# Antibody Fv substitutions against a CysH-family reductase

The target is a sulfonucleotide reductase of the CysH family, UniProt P56860.

Target sequence: MMTAEVRTPEQGGGPLTTEPRAPRSAPGHADASAPAFGPETDPRDIIRWALAAHPDLLMPSAFNLNGVVLLDLAAQAGYRGEVVFVDTGYHFPETLATRDRLESRYPELTFVTLNAGASPDDGQTPPDLYASDPDACCAARKVDPLQRYLKEQGPSALLNARSRDQASTRADIPFVEEGGARRRVNPLAHWTREQLEAYAAEHDLPVNPLYFDGFLSIGCWPCTRAVKPGEDARAGRWAGKGKTECGLWQGENKL

Starting Fv: VH: QVQLVQSGAEVKKPGASVKLSCKASGYTFTHYYINWVRQAPGKGLEWIAHISPWGGSTYYNEKFKGRATLTADKSTSTAYMQLSSLRSEDTAVYFCARDQWIYGMDVWGQGTTVTVSS VL: DIVMTQSPSSLSASVGDRVTITCKASQDIRNWVAWYQQKPGKAPKALIYAASSLQSGVPDRFTGSGSGTDFTLTISSLQPEDFADYFCQQYNSEPYTFGGGTKVEIK

Co-folded model of the target and the binder:
């Protein structure tokens, strides 16, 4: 079961809504060619271009370091749309606290929480699916709810926080990724972890506390550990399972 | 072992300044805020300010703005609070405490007694 | 500033008693409440964070509850070492503020 909950500064402090927002199907500049962006391009210029080309732009986020930095840059660049978070039922309390702090800090944004459904635990030992078949678990609890929401909303582009420095599977991410159901914009594609950290420190951004304990890529608690010195930032994801990505950016589930 | 060790007791006259130190050990200093909290004799706890040593960001309780100044020295893992224009009402025990916002102030220093008298 | 109204200001109890201390915030602070214990001449000791989460090493006879504006610390069976002052504190937004404290005394 998937439910959408719109959080405002007053519950949030904004208006309560039990209805889906109007479809974002009125593309003004959906097919506009992207400028030639380079490694020195300010991410805010990329975001401003994306907003002009895609008034229906949406921002999915899991509120990792990259996502928090992108959220701040987007707010500065004039983004006033939705920040979409999937509550899988397996998030660390620290992740949920980070979301709440970001909602308070950015009242100009609409935070949308998509619920994967009822408790993942039915009173038995922890559900076997995340251990026995993590791909099926991610599909049911993260990928499918987000894809359903995006089909209902129909955005022509997504604003994503991916950078090439995060993992080998991301080493060739472009600033603007064509294909699939919608365009994907990666303003931080060329930023390093050091640049992200420097930005977050300078702006006192609410960074998930687990980051400081060596959790450099934070997902669901059953599939996340702290990374060891010298490891890839995503090495703590699905350790021992042969999985490196949740499926949002790969294969048939590519957003 | 996580520890905050504060500087020793101070006796000051009205109008003077005091600079208190709080040395951290057993954890990565830049990953936690350092809060300063005081307690007047027989009174409750009063939050003064905090600093993030990571980027140097500060926030001051308005009551102390202009008189309190927080600094942090990453190289020595030491936070400082300077309080100027002291009054007798500033007589208190001054604590430092670390936090990582979700977990509250989980480790406190032992406190520094500041006495302001003529 | 968010005002934390703590009650009672003092209470007398016997070992084994159930003790309840309350804090009321002047506005919604979600669950961003911590509870501290303080003994004479000592620094505060953290007991509870995020309204109901137990700090490491704190006995499970301490429980926190509540959300929004109304919060409670309960000691289920008072022990000799629990006679102390107790403070709630909000950390929803700066400036952080404390309740006025509750002195728990032996009857």
């Amino acid at each position: 079961m998937m439910t959408a909950e719109v959080r405002t500064p007053e519950q949030g402090g904004g208006p309560l809504t039990t209805e889906p927002r109007a479809p974002r199907s009125a593309p003004g500049h959906a097919d506009a060619s992207a400028p030639a962006f380079g490694p020195e391009t300010d991410p805010r210029d990329i975001i401003r271009w994306a907003l002009a080309a895609h008034p229906d732009l949406l921002m999915p986020s899991a509120f990792n370091l990259n996502g928090v930095v992108l959220l701040d840059l987007a707010a500065q660049a004039g983004y006033r749309g939705e920040v979409v978070f999937v509550d899988t039922g397996y998030h660390f309390p620290e992740t949920l606290a980070t979301r709440d702090r970001l909602e308070s800090r950015y009242p100009e944004l609409t935070f949308v929480t998509l619920n994967a459904g009822a408790s993942p635990d039915d009173g038995q030992t922890p559900p076997d699916l995340y251990a026995s078949d993590p791909d099926a678990c991610c599909a049911a609890r993260k990928v499918d709810p987000l894809q359903r929401y995006l089909k209902e909303q129909g955005p022509s582009a997504l604003l994503n926080a991916r950078s090439r420095d995060q993992a080998s599977t991301r080493a060739d991410i472009p600033f603007v990724e064509e294909g699939g159901a919608r365009r994907r914009v990666n303003p931080l594609a060329h930023w390093t972890r050091e640049q992200l950290e420097a930005y977050a420190a300078e702006h006192d951004l609410p960074v998930n506390p687990l980051y400081f304990d060596g959790f450099l890529s934070i997902g669901c608690w059953p599939c996340t550990r702290a990374v060891k010195p010298g490891e890839d930032a995503r090495a703590g994801r699905w350790a021992g399972k042969g999985k490196t990505e949740c499926g949002l950016w790969q294969g048939e589930n590519k957003l | 072992q996580v520890q905050l060790v504060q500087s020793g007791a101070e006796v000051k006259k009205p109008g003077a300044s005091v600079k208190l130190s709080c040395k951290a050990s057993g954890y990565t200093f830049t990953h936690y805020y350092i809060n300063w909290v005081r307690q007047a004799p027989g009174k409750g706890l009063e939050w003064i300010a905090h600093i993030s040593p990571w980027g140097g960001s500060t926030y001051y309780n308005e009551k102390f703005k202009g008189r309190a100044t927080l600094t942090a020295d990453k190289s020595t893992s030491t936070a400082y609070m300077q309080l100027s224009s002291l009054r007798s009402e500033d007589t208190a025990v001054y604590f430092c405490a670390r936090d990582q916002w979700i977990y509250g102030m989980d480790v406190w220093g032992q406190g520094t007694t500041v006495t302001v008298s003529s | 500033d968010i005002v934390m109204t703590q009650s009672p200001s003092s209470l007398s109890a016997s070992v084994g008693d159930r003790v309840t201390i309350t804090c009321k915030a002047s506005q919604d602070i979600r669950n961003w409440v911590a509870w501290y214990q303080q003994k004479p001449g000592k620094a505060p000791k953290a007991l509870i964070y995020a309204a109901s989460s137990l700090q490491s090493g704190v006995p499970d006879r301490f429980t926190g509850s509540g959300s929004g504006t109304d919060f409670t610390l309960t000691i289920s069976s008072l022990q000799p070492e629990d006679f102390a002052d107790y403070f709630c504190q909000q950390y929803n937004s700066e400036p952080y503020t404390f309740g006025g404290g509750t002195k728990v005394e032996i009857k």

The site is mostly helical and rich in acidic residues, and spans two stretches, P93 to S104 and E197 to D213. Binder residues carry H: for the heavy chain or L: for the light chain, and target residues have no prefix. Numbering runs sequentially along each chain and follows no antibody scheme. All structures, and all verdicts on whether binding rises, falls or holds, are computed rather than measured. Each mutant is built on and compared with the baseline, the best design so far.

## H:W101→M

Predicted binding by this mutant falls far behind that of the starting baseline. In CDR-H3, H:W101 lies against A97, T98, R101 and P209, touching both stretches of the site. With methionine, the Fv cannot be placed reliably, which suggests that a slim, flexible side chain is no replacement for the broad indole. Tryptophan stays.

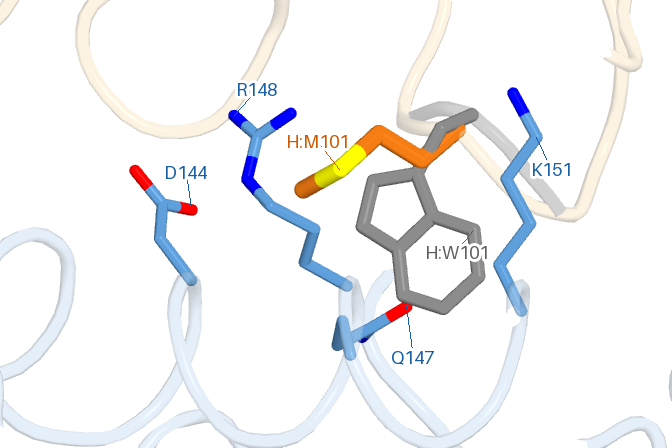
H:W101→M with the old binder laid onto the new pose, showing the old side chain in gray, the new one in orange and target residues D144, Q147, R148 and K151 in blue. In every panel, a dashed line is a polar contact in that particular model; the text counts only contacts that most of the models share.

## H:Q100→W

In this mutant, the modelled hold on the target is far weaker than in the baseline. H:Q100, also in CDR-H3, rests on P209, whereas the tryptophan version has no dependable binding position. A large, rigid ring may be hard to accommodate here. The baseline is unchanged.

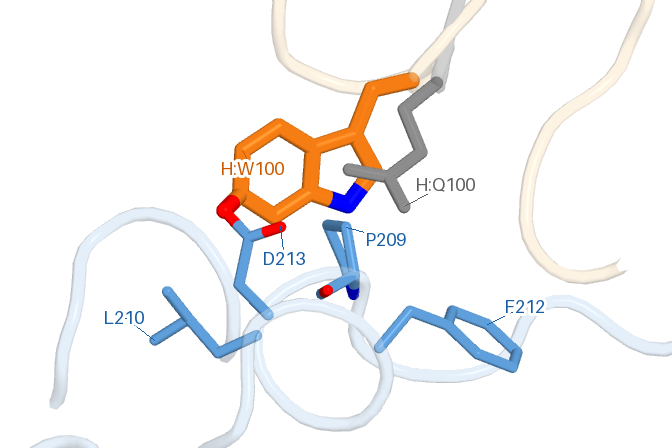
H:Q100→W, shown with target residues P209, L210, F212 and D213.

## H:Q100→R

For the binder carrying H:Q100→R, association is predicted to be favored over the baseline. Arginine keeps the contact with P209, adds packing against F212 and forms a salt bridge with D213. Its long stem probably suits the nonpolar patch while delivering a positive charge to the acid beyond. Elsewhere, L:R30 comes near the like-charged R7 of the target. H:R100 is carried forward.

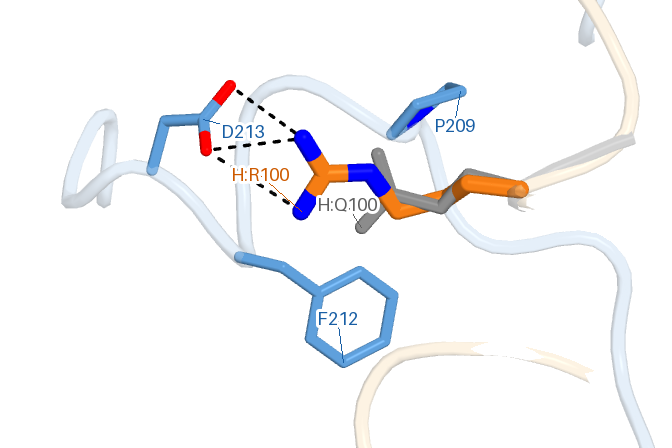
H:Q100→R, shown with target residues P209, F212 and D213.

## H:W101→Y

Computed binding by this mutant trails the baseline by a wide margin. The baseline tryptophan sits against A97 and R101, but tyrosine yields no trustworthy complex. An aromatic ring alone seems insufficient, so the size and shape of the indole may be what matters. The substitution is dropped.

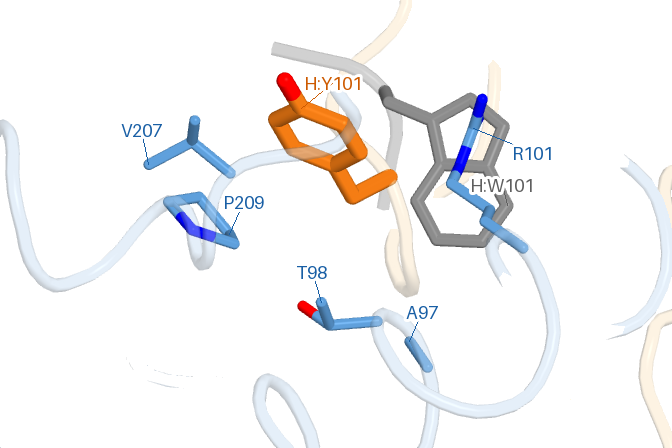
H:W101→Y, shown with target residues A97, T98, R101, V207 and P209.

## H:I102→Y

In this mutant, the predicted interaction is stronger than in the baseline. H:I102 in CDR-H3 touches E94, A97 and P209. Tyrosine keeps E94 and A97 and exchanges P209 for P93. Its flat ring plausibly covers this helical surface better than the branched isoleucine does. H:Y102 joins H:R100 in the baseline.

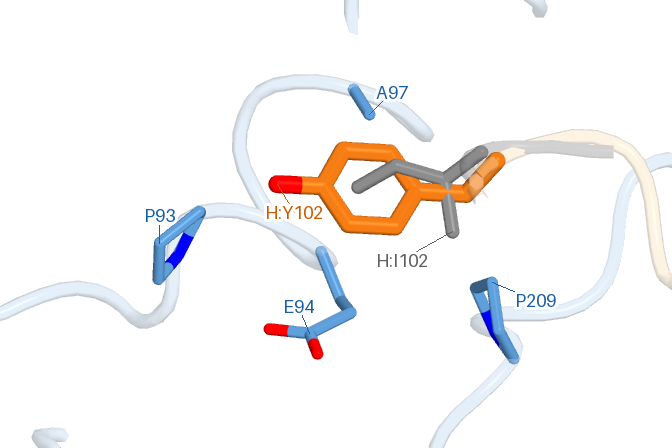
H:I102→Y, shown with target residues P93, E94, A97 and P209.

## L:R30→N

With L:R30→N, modelled association is strongly disfavored relative to the baseline. This CDR-L1 arginine lies against D100, hydrogen-bonds to its backbone and forms a salt bridge with E103. The asparagine mutant's placement is uncertain. Losing reach and charge beside these acids probably costs more than any relief from repulsion by the target's R7. Arginine is retained.

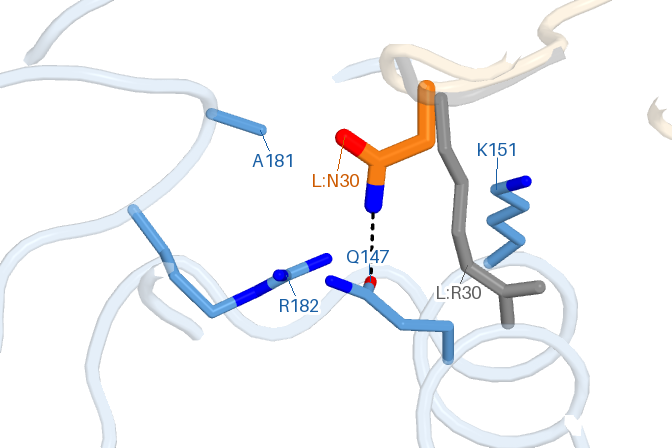
L:R30→N with the old binder laid onto the new pose, shown with target residues Q147, K151, A181 and R182.

## H:Y103→F

Binding by this mutant is expected to fall well short of the baseline. H:Y103 in CDR-H3 both packs against E94 and hydrogen-bonds to it. Phenylalanine lacks only the hydroxyl, yet no convincing bound arrangement emerges, which points to that hydrogen bond as an important anchor. The baseline keeps tyrosine.

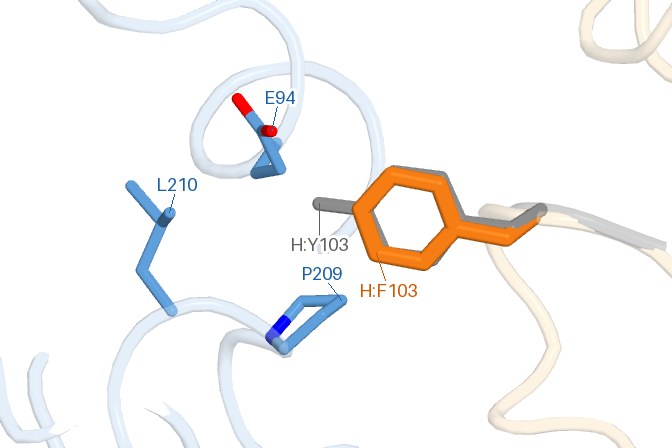
H:Y103→F, shown with target residues E94, P209 and L210.

## H:S52→Y/H:W54→L/H:Y102→R/H:Y103→K

In this mutant, computed binding is much weaker than in the baseline. Before the change, H:S52 in CDR-H2 grazes D204, and H:W54 spreads across E197, A200, A201, V207 and F212. In CDR-H3, H:Y102 covers P93, E94 and A97, while H:Y103 hydrogen-bonds to E94.

The mutant complex is too uncertain to assign new contacts. Removing three aromatic side chains from the interface is a plausible cause, but no single substitution can be blamed. None is kept.

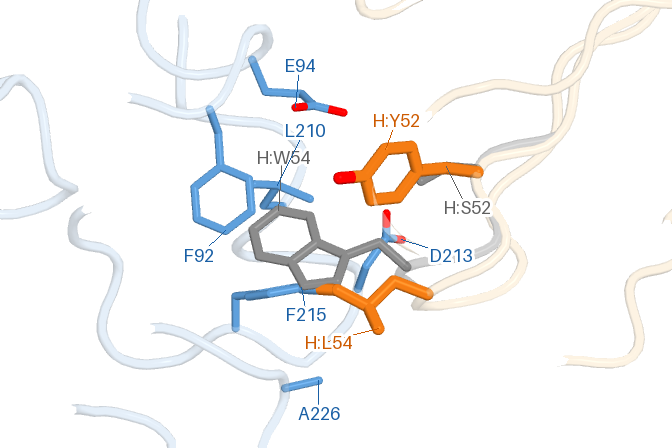
H:W54→L and H:S52→Y with the old binder laid onto the new pose, shown with target residues F92, E94, L210, D213, F215 and A226.

## H:R100→H

For the binder carrying H:R100→H, predicted association is far less favorable than for the baseline. Arginine runs along P209 and F212 and pairs with D213, while histidine leaves the docking unresolved. Being shorter and mostly neutral, it is unlikely to keep the salt bridge. Glutamine holds a pose without that bridge, however, so a ring may itself fit poorly here, as the tryptophan mutant also suggests. H:R100 stays.

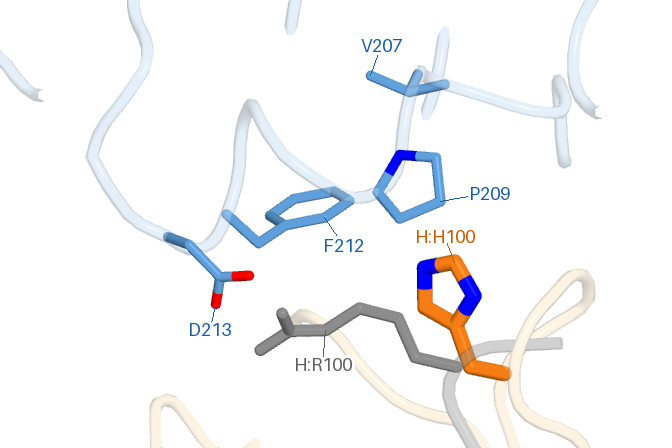
H:R100→H, shown with target residues V207, P209, F212 and D213.

## H:Y103→H

Modelled binding by this mutant lags far behind the baseline. Tyrosine's packing and hydrogen bond with E94 give way to a complex with no reliable geometry. Histidine can donate a hydrogen bond, but its reach is shorter. Taken with the phenylalanine result, this suggests that E94 needs a donor held where the tyrosine hydroxyl sits. The baseline stands.

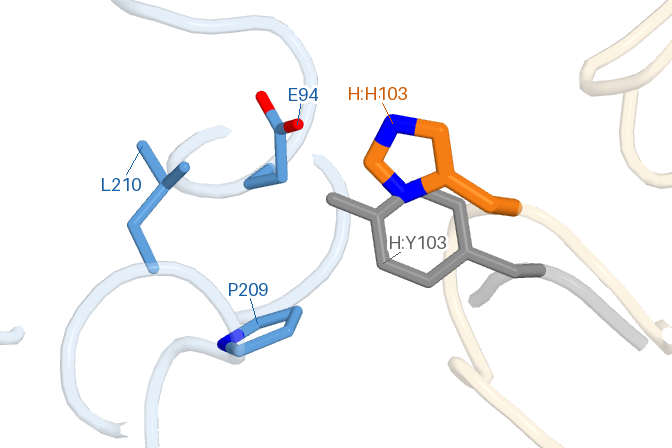
H:Y103→H, shown with target residues E94, P209 and L210.

## H:H31→Y/H:H50→R/H:S52→N/L:W32→Y

In this mutant, the hold on the target is predicted to be stronger than in the baseline. In CDR-H1, H:Y31 rests on F212 as the histidine does. In CDR-H2, H:H50 has no steady target contact and H:S52 only brushes D204, whereas H:R50 forms a salt bridge with D204 and H:N52 hydrogen-bonds to it. In CDR-L1, L:Y32 preserves the tryptophan's contact with A97 and adds packing and a hydrogen bond with D100.

Supplying polar partners to both aspartates is a reasonable explanation, though the share of each substitution is unknown. All four enter the baseline.

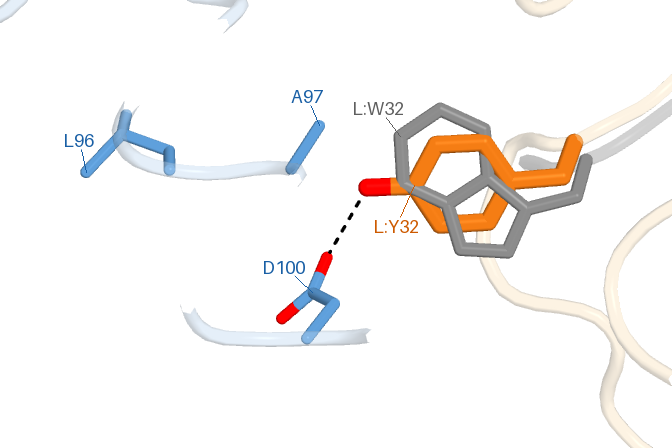
L:W32→Y, shown with target residues L96, A97 and D100.

## H:S57→H/H:W101→L/L:R30→S

With these substitutions, computed association is heavily disfavored relative to the baseline. In CDR-H2, H:H57 keeps the serine's contact with D204 and adds a hydrogen bond to the E202 backbone. H:L101 still meets R101 but loses A97. L:S30 only skims D100, giving up the arginine's salt bridges with D100 and E103 and its hydrogen bond to S104.

Other contacts shift as well. H:Y59 gains packing and a hydrogen bond with D204, but H:Y33 loses its packing there and its hydrogen bond to R101. H:R50 loses its salt bridge and sits near the positive R101. The losses agree with the single mutants at H:W101 and L:R30, while the effect of H:S57→H alone remains unknown. The set is discarded.

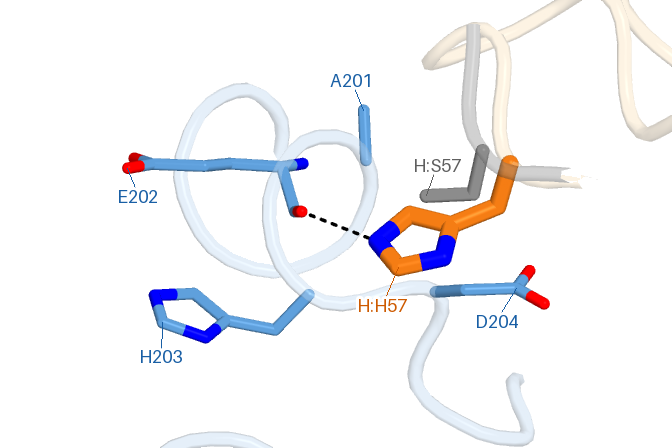
H:S57→H, shown with target residues A201, E202, H203 and D204.

## H:W101→K

Predicted binding by this mutant is far below that of the baseline. Tryptophan packs against A97 and R101, and with lysine no credible binding mode appears. A positive charge beside R101 may be unwelcome, but uncharged replacements also fare badly, so loss of the indole is the likelier common cause. H:W101 remains.

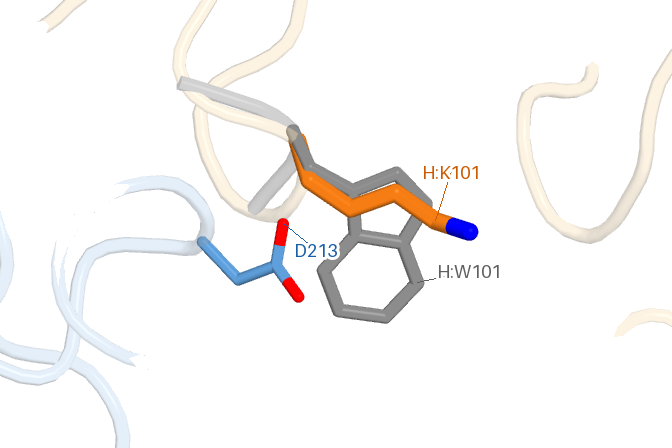
H:W101→K with the old binder laid onto the new pose, shown with target residue D213.

## H:G55→V

In this mutant, the modelled interaction is weaker than in the baseline. H:G55 in CDR-H2 hardly reaches A201, while valine packs against both A201 and E202. However, H:N52 loses its hydrogen bond to D204, and H:W54 loses its packing with E197 and A200. The added bulk, or the loss of glycine's backbone freedom, probably displaces these neighbors. Glycine is kept.

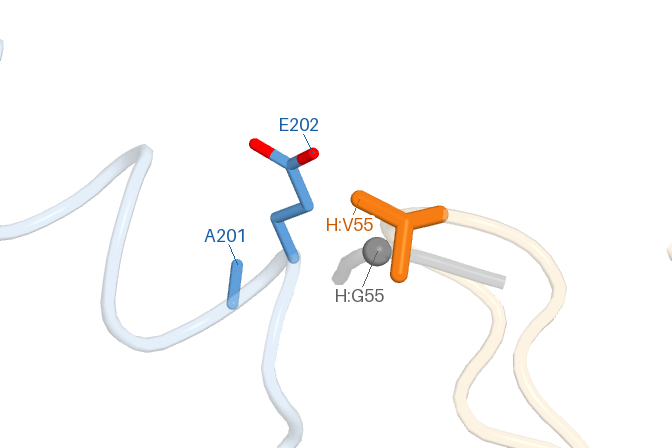
H:G55→V, shown with target residues A201 and E202.

## The final design and what the target favors

The best design overall carries H:H31→Y/H:H50→R/H:S52→N/H:Q100→R/H:I102→Y/L:W32→Y. It is predicted to bind far better than the starting Fv, and its interface is modelled with confidence.

Final Fv: VH: QVQLVQSGAEVKKPGASVKLSCKASGYTFTYYYINWVRQAPGKGLEWIARINPWGGSTYYNEKFKGRATLTADKSTSTAYMQLSSLRSEDTAVYFCARDRWYYGMDVWGQGTTVTVSS VL: DIVMTQSPSSLSASVGDRVTITCKASQDIRNYVAWYQQKPGKAPKALIYAASSLQSGVPDRFTGSGSGTDFTLTISSLQPEDFADYFCQQYNSEPYTFGGGTKVEIK

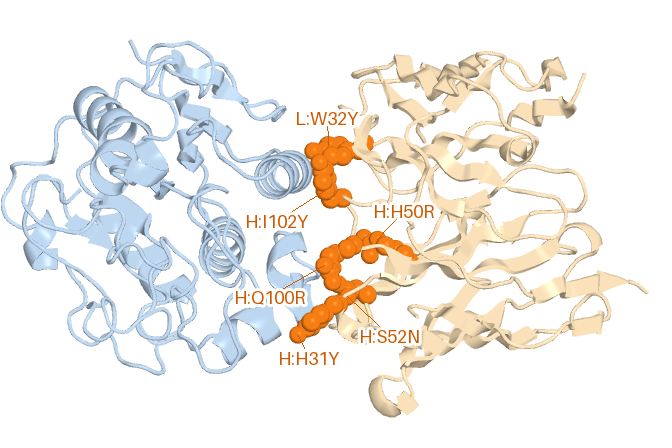
The whole final complex, with the target in pale blue, the binder in pale orange and the side chains that differ from the start as orange spheres.

The predictions favor an interface built around CDR-H3. H:R100 supplies a long, positive side chain that crosses P209 and F212 to reach D213. H:W101 sets an indole against A97 and R101, H:Y102 lays a ring over P93, E94 and A97, and H:Y103 offers its hydroxyl to E94.

Around this core, they favor positive charges and hydrogen-bond donors facing the target's acids. L:R30 engages D100 and E103, with L:Y32 also bonding to D100, while H:Y33, H:R50 and H:N52 surround D204. Aromatic rings at H:Y31 and H:W54 cover F212. Of these outer positions, only L:R30 is tested alone, so the others are less firmly established.

The predictions argue against replacing the indole of H:W101, putting tryptophan or histidine in place of H:R100, removing or shortening the donor at H:Y103, and exchanging L:R30 for a short, neutral residue. They also favor glycine over valine at H:G55, where added packing comes at the expense of neighboring contacts.